User: What is the starting design, and how does it sit on its target?

Expert: It is a nanobody against a GTP-eEF1A C-terminal domain-containing protein from Panarthropoda. All structures and binding outcomes here are computed, not measured.

Target: MVQVGDKVLVQPQNEGALIKALSIDDVSVQKCFSRIVVFNIKLPITKGYSVVLHHQSLVEQAVITKLVAQLHKSSGEVVKKRPRCLVRNSNAVVELETSRPVCMELYRDVKELGRFMLRVGGVTIAAGLVTQIF

Starting nanobody: QVQLQESGGGLVQAGGSLRLSCAVSGSGFTIDVVDWYRQAPGKQRELVASLNNVDITKYADSVKGRFTITRDNAKNTVYLQMNSLKPEDTAVYYCHASLYRRSSILETYHYWGQGTQVTVSS

Numbering runs sequentially along each chain, with no antibody scheme. The binder's CDR1 reaches the target's Ser75 to Glu77 loop and forms a salt bridge with its Arg35. CDR2 meets target Phe33, Val68, Val78, Lys81 and Gln132. CDR3 spreads from that same loop across target Arg35 and Val37 to Tyr107 and Lys111. This design is the first baseline, the best so far, against which each mutant is compared.

User: In CDR3, Tyr100 lies against target Arg35 and Gly76, while Arg102 rests on Ser74 and Ser75, and each makes a hydrogen bond to the target loop's backbone. What do Tyr100→Ser and Arg102→Tyr do together?

Expert: Predicted binding is much weaker, and no reliable pose emerges. Losing the ring at position 100 may remove important packing, but the two substitutions cannot be separated here.

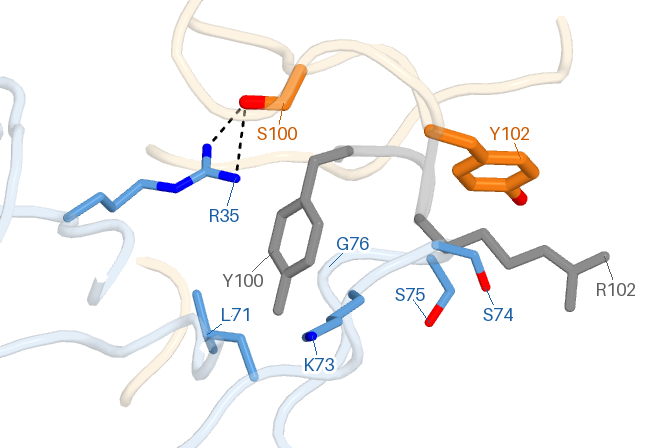
Tyr100→Ser and Arg102→Tyr near Arg35 and Ser74 to Gly76, with old side chains gray, new ones orange and target residues blue. Here and below, any dashes link polar atoms that lie close in one sampled model; only those that persist from model to model count as bonds in the text.

User: CDR3's Ile105 packs against target Arg35 and Asn91, and its backbone hydrogen-bonds to Arg35. What about Ile105→Thr?

Expert: Computed binding goes down sharply, and the model cannot place the binder with confidence. Threonine keeps the branched shape but is smaller and polar, so this spot probably needs more hydrocarbon surface.

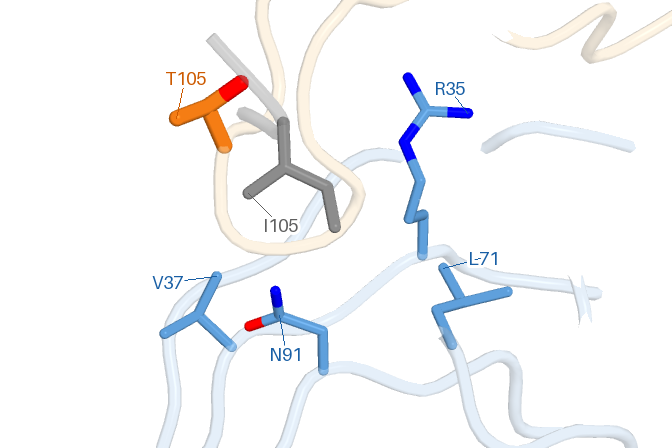
Ile105→Thr, overlaid on the earlier pose, near target Arg35, Val37, Leu71 and Asn91.

User: And Arg102→Gln alone, at the residue hydrogen-bonded to the target's Ser74 backbone?

Expert: Predicted binding is essentially unchanged, so the baseline stays. Gln102 loses that bond but still lies along target Ser74 and Ser75, and binder Lys58 gains a bond to the target's Ile133 backbone. A positive charge at 102 seems dispensable in this pose.

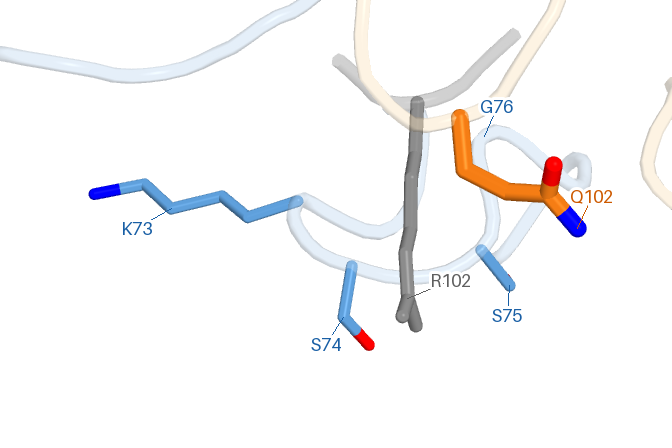
Arg102→Gln beside target Lys73 to Gly76.

User: The binder's His110, late in CDR3, only grazes target Arg108. How does His110→Trp fare?

Expert: It outperforms the baseline in silico by a wide margin and replaces it. Trp110 settles on the target's helical Val110 and Lys111, where the large indole plausibly covers the valine and the lysine's hydrocarbon stem. The pose shifts, bringing binder Leu106 against target Arg115 and Leu129. The gain comes despite binder Asp35 losing its salt bridge to target Arg108, and binder Thr30 and Asn53 losing some packing.

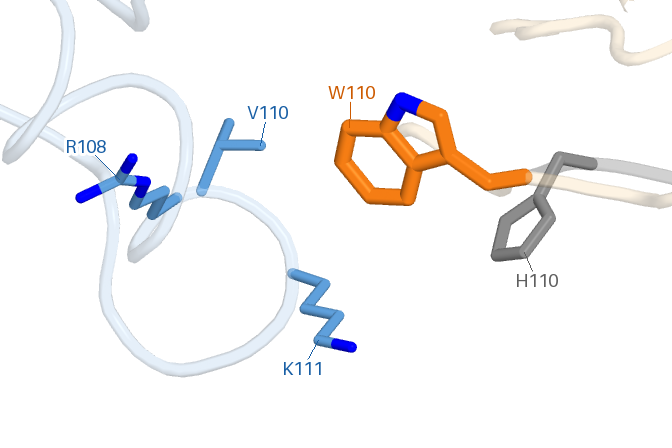
His110→Trp with target Arg108, Val110 and Lys111.

User: In CDR1, Thr30 hydrogen-bonds to the target's Ser75 backbone. What happens with Thr30→Val?

Expert: Predicted binding is improved, and Val30 joins Trp110 in the baseline. Valine, similar in shape but lacking the hydroxyl, packs on target Gly76. As the pose adjusts, binder Arg102 bonds to the Ser75 backbone and forms a salt bridge with target Glu77, so the benefit may be partly indirect.

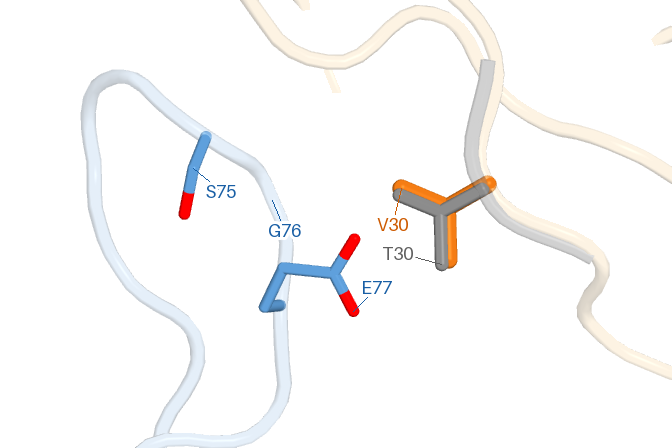
Thr30→Val beside target Ser75, Gly76 and Glu77.

User: CDR1's Val33 touches target Gln132, and CDR2's Asn53 now just brushes target Val78. What of Val33→Ile with Asn53→Ile?

Expert: This mutant is more likely to bind, by the model, and both substitutions carry forward. Ile33 stays on Gln132, while Ile53 packs against Val78, a natural nonpolar pairing. The binder also shifts, so its Val54 meets target Lys81 and its Leu106 backbone bonds to target Arg115. Better nonpolar packing is a likely reason, though neither substitution can be credited alone.

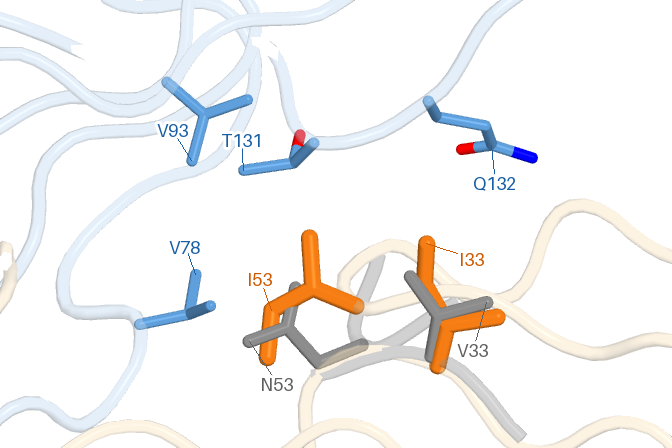
Val33→Ile and Asn53→Ile near target Val78, Val93, Thr131 and Gln132.

User: Binder Tyr100 now contacts target Arg35, Leu71 and Gly76, with a hydrogen bond to the Gly76 backbone. What does Tyr100→Phe do?

Expert: Computed binding holds level, and the baseline keeps tyrosine. Phe100 still covers Arg35 and Gly76 without the hydrogen bond or the Leu71 contact, while binder Glu107 gains a backbone bond to Arg35. The ring appears to matter more than its hydroxyl.

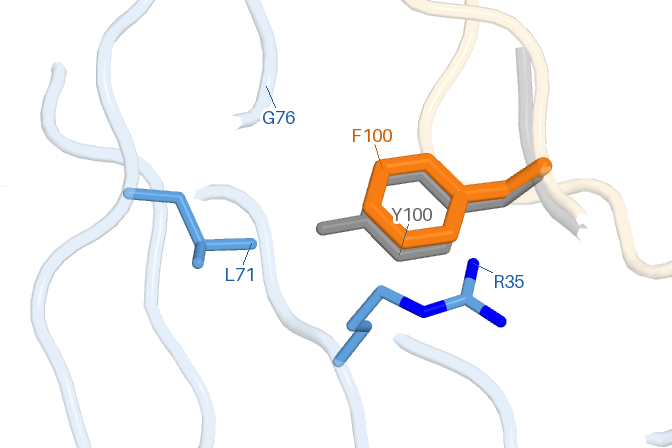
Tyr100→Phe among target Arg35, Leu71 and Gly76.

User: CDR2's Asn52 both packs against and hydrogen-bonds to target Gln132. How about Asn52→Gln?

Expert: Predicted binding is reduced, so asparagine stays. Gln52 touches target Phe33 and Gln132 but loses the hydrogen bond. The pose moves, adding contacts elsewhere but separating binder Val54 from target Lys81. One extra methylene probably carries the amide past its best bonding position.

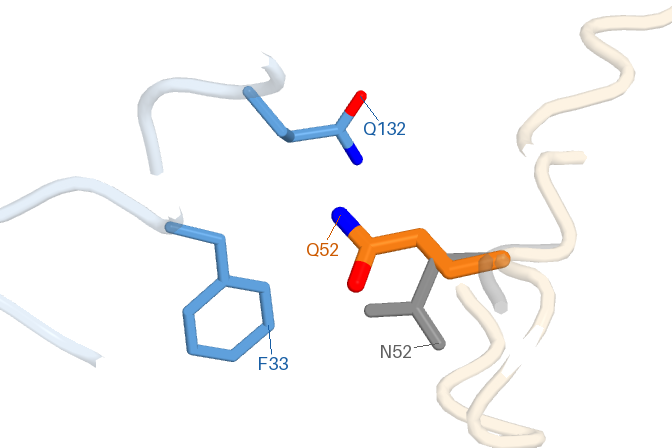
Asn52→Gln with target Phe33 and Gln132.

User: Binder Arg102 holds target Ser75 and Glu77, and Ile105 sits on target Arg35, Val37 and Asn91. What comes of Arg102→His plus Ile105→Trp?

Expert: The pair underperforms the baseline in silico and is dropped. His102 keeps the Ser75 contacts but loses the Glu77 salt bridge. Trp105 retains isoleucine's partners and also reaches target Leu71 to Lys73 and Gly76, in a shifted pose. The lost charge pairing or the added bulk could be responsible, and touching more residues need not mean fitting better.

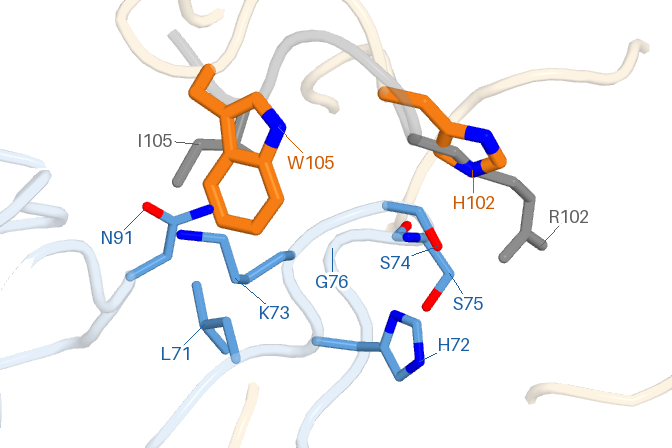
Arg102→His and Ile105→Trp near target Leu71 to Gly76 and Asn91.

User: CDR3's Leu106 nestles among target Val37, Arg115 and Ala127 to Leu129, and Asn52 bonds to target Gln132. What about Asn52→His with Leu106→Gly?

Expert: Predicted binding is far weaker, and neither is kept. His52 still touches Gln132 but bonds to target Thr131 instead, and the pose changes. Gly106 makes only glancing contact with target Tyr107 and Leu129, and the backbone bond to Arg115 is gone. Uncovering that largely nonpolar patch is a likely cost, though histidine may contribute.

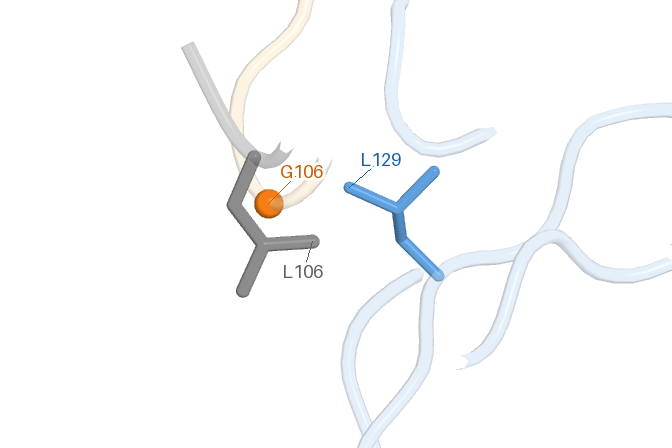
Leu106→Gly beside target Leu129.

User: Binder Ile53 rests on target Val78, while CDR3's Ser103 skims target Lys73 and Ser74. How do Ile53→Leu and Ser103→Gly compare?

Expert: Computed binding stays about the same, as does the baseline. Leu53 keeps the Val78 contact and Gly103 remains peripheral, suggesting that either aliphatic shape serves at 53.

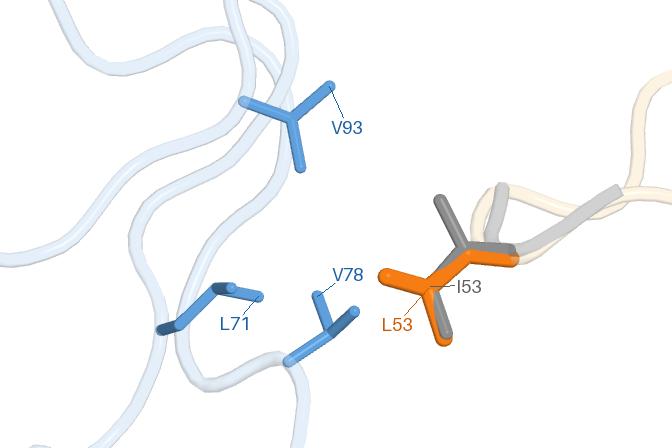
Ile53→Leu near target Leu71, Val78 and Val93.

User: CDR2's Asp55 forms a salt bridge with target Lys81. What is the effect of Asp55→Phe?

Expert: By the model, it is about as likely to bind, and aspartate stays. The pose shifts and Phe55 hardly reaches Lys81. The salt bridge may be worth little, as is common when water competes for both charges.

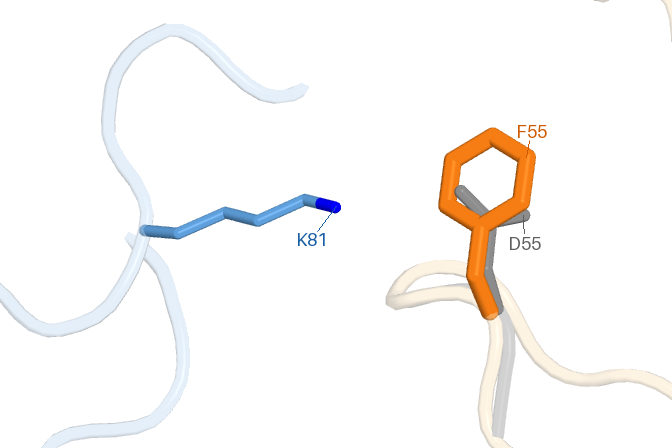
Asp55→Phe beside target Lys81.

User: And Tyr100→Asp with Ser103→Glu, replacing the ring on target Arg35, Leu71 and Gly76 and the serine near target Lys73?

Expert: Computed binding drops steeply, with no trustworthy pose, and the baseline stands. Nearby positive target residues are apparently not enough to make these acids favorable. Both mutants lacking a ring at 100 fare badly, which points to that ring, although each carries a second substitution.

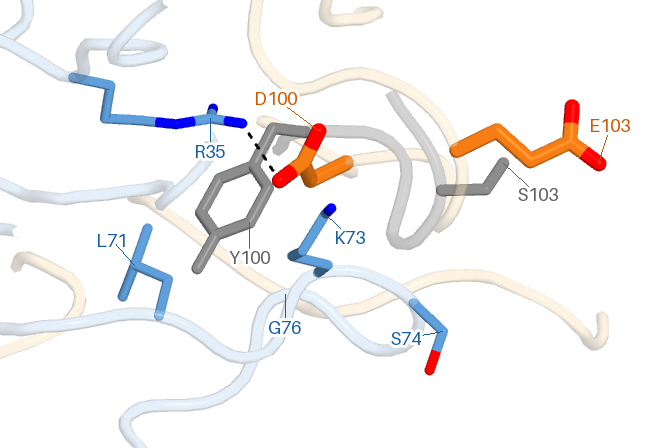
Tyr100→Asp and Ser103→Glu near target Arg35, Leu71, Lys73, Ser74 and Gly76.

User: CDR2's Val54 packs on target Val68 and Lys81, whereas CDR3's Arg101 has no consistent partner. What do Val54→Gly and Arg101→Gly give?

Expert: Predicted binding is weaker, so both are set aside. Gly54 barely reaches Val68 and Gly101 has no steady contact, though neighboring residues gain some. Lost valine packing is a plausible cause, but glycines could also loosen the loops.

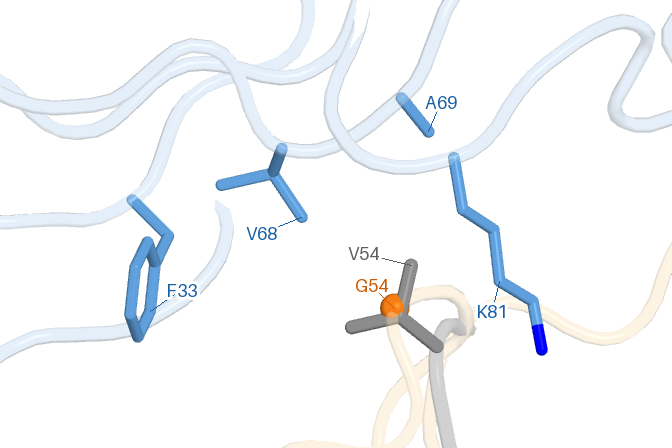
Val54→Gly near target Phe33, Val68, Ala69 and Lys81.

User: What about Ser103→Arg, at the fringe by target Ser74, with Leu106→Phe, on the patch around target Val37 and Leu129?

Expert: Predicted binding is little changed, and the baseline remains. Arg103 leans on Ser74. Phe106 keeps leucine's packing partners and adds target Ile36, but loses the backbone bond to target Arg115. The patch seems to accept a larger hydrophobic group without clear benefit.

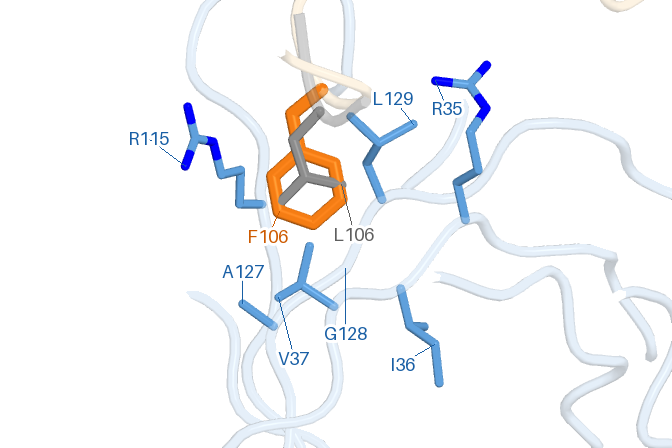
Leu106→Phe among target Arg35 to Val37, Arg115 and Ala127 to Leu129.

User: CDR1's Asp32 pairs with target Arg35, which Ile105 also touches, along with Val37 and Asn91. How do Asp32→Glu and Ile105→Val do?

Expert: This mutant is less likely to bind, by the model, and is not kept. Glu32 preserves the salt bridge and adds contact with target Thr131. Val105 keeps its backbone bond and the Asn91 contact but no longer packs on Arg35 or Val37. That echoes the threonine result and suggests isoleucine's reach matters, though glutamate's share is unknown.

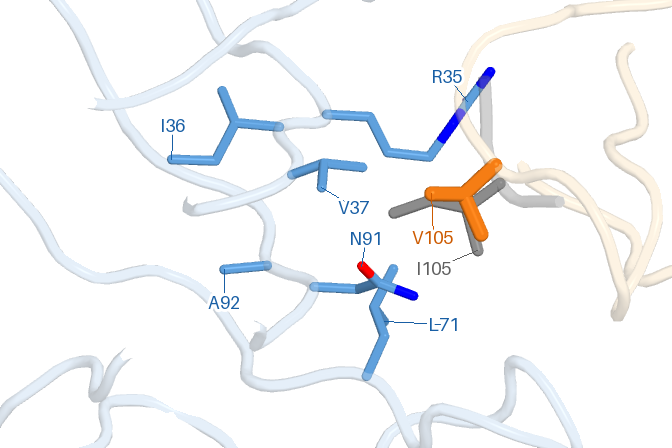
Ile105→Val near target Arg35 to Val37, Leu71, Asn91 and Ala92.

User: What does Ser103→Asp do by itself, where serine lightly touches target Lys73 and Ser74?

Expert: Computed binding barely moves, so serine stays. Asp103 finds no steady partner, while binder Glu107 gains bonds to target Arg35 and Arg115 without evident benefit. Position 103 seems tolerant, which further implicates Tyr100→Asp in the earlier double-acid mutant.

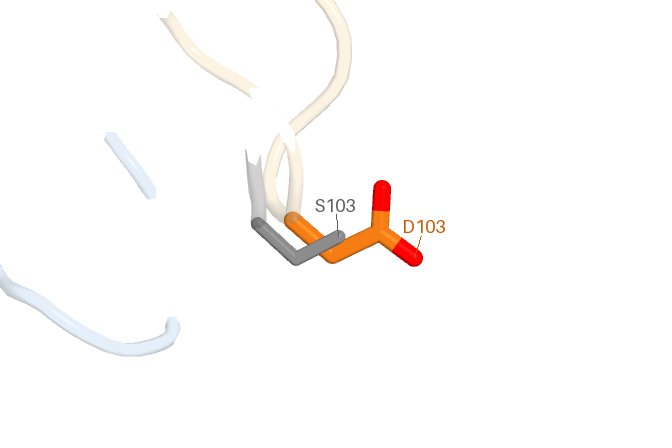
Ser103→Asp, with no target residue close enough to be drawn.

User: Which design is best overall?

Expert: The baseline carrying Thr30→Val, Val33→Ile, Asn53→Ile and His110→Trp. Its predicted binding is much stronger than the starting design's, and its interface is modelled with confidence.

Final nanobody: QVQLQESGGGLVQAGGSLRLSCAVSGSGFVIDIVDWYRQAPGKQRELVASLNIVDITKYADSVKGRFTITRDNAKNTVYLQMNSLKPEDTAVYYCHASLYRRSSILETYWYWGQGTQVTVSS

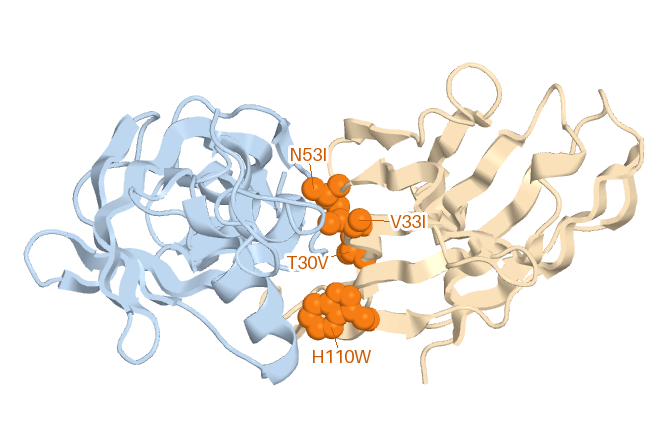
The final complex, with the target pale blue, the binder pale orange and side chains that differ from the start as orange spheres.

User: So what does this target want from a binder?

Expert: The predictions favor well-fitted nonpolar packing, led by CDR3. They favor tryptophan at binder position 110 over target Val110 and Lys111, an aromatic ring at 100 against target Arg35 and Gly76, isoleucine at 105 beside target Arg35 and Val37, and leucine or phenylalanine at 106 on the patch around target Leu129.

In the other loops, they favor valine at 30 and a short amide at 52 to bond with target Gln132. Aliphatic residues at 33, 53 and 54 also look suitable, though that evidence comes from paired substitutions. Binder Asp32 pairs with target Arg35, but its charge is never removed to test its worth.

Position 103 and the salt bridge at 55 appear flexible. The predictions disfavor threonine at 105 and glutamine at 52 and, less certainly, small polar residues at 100, valine or tryptophan at 105, and glycine at 54 or 106.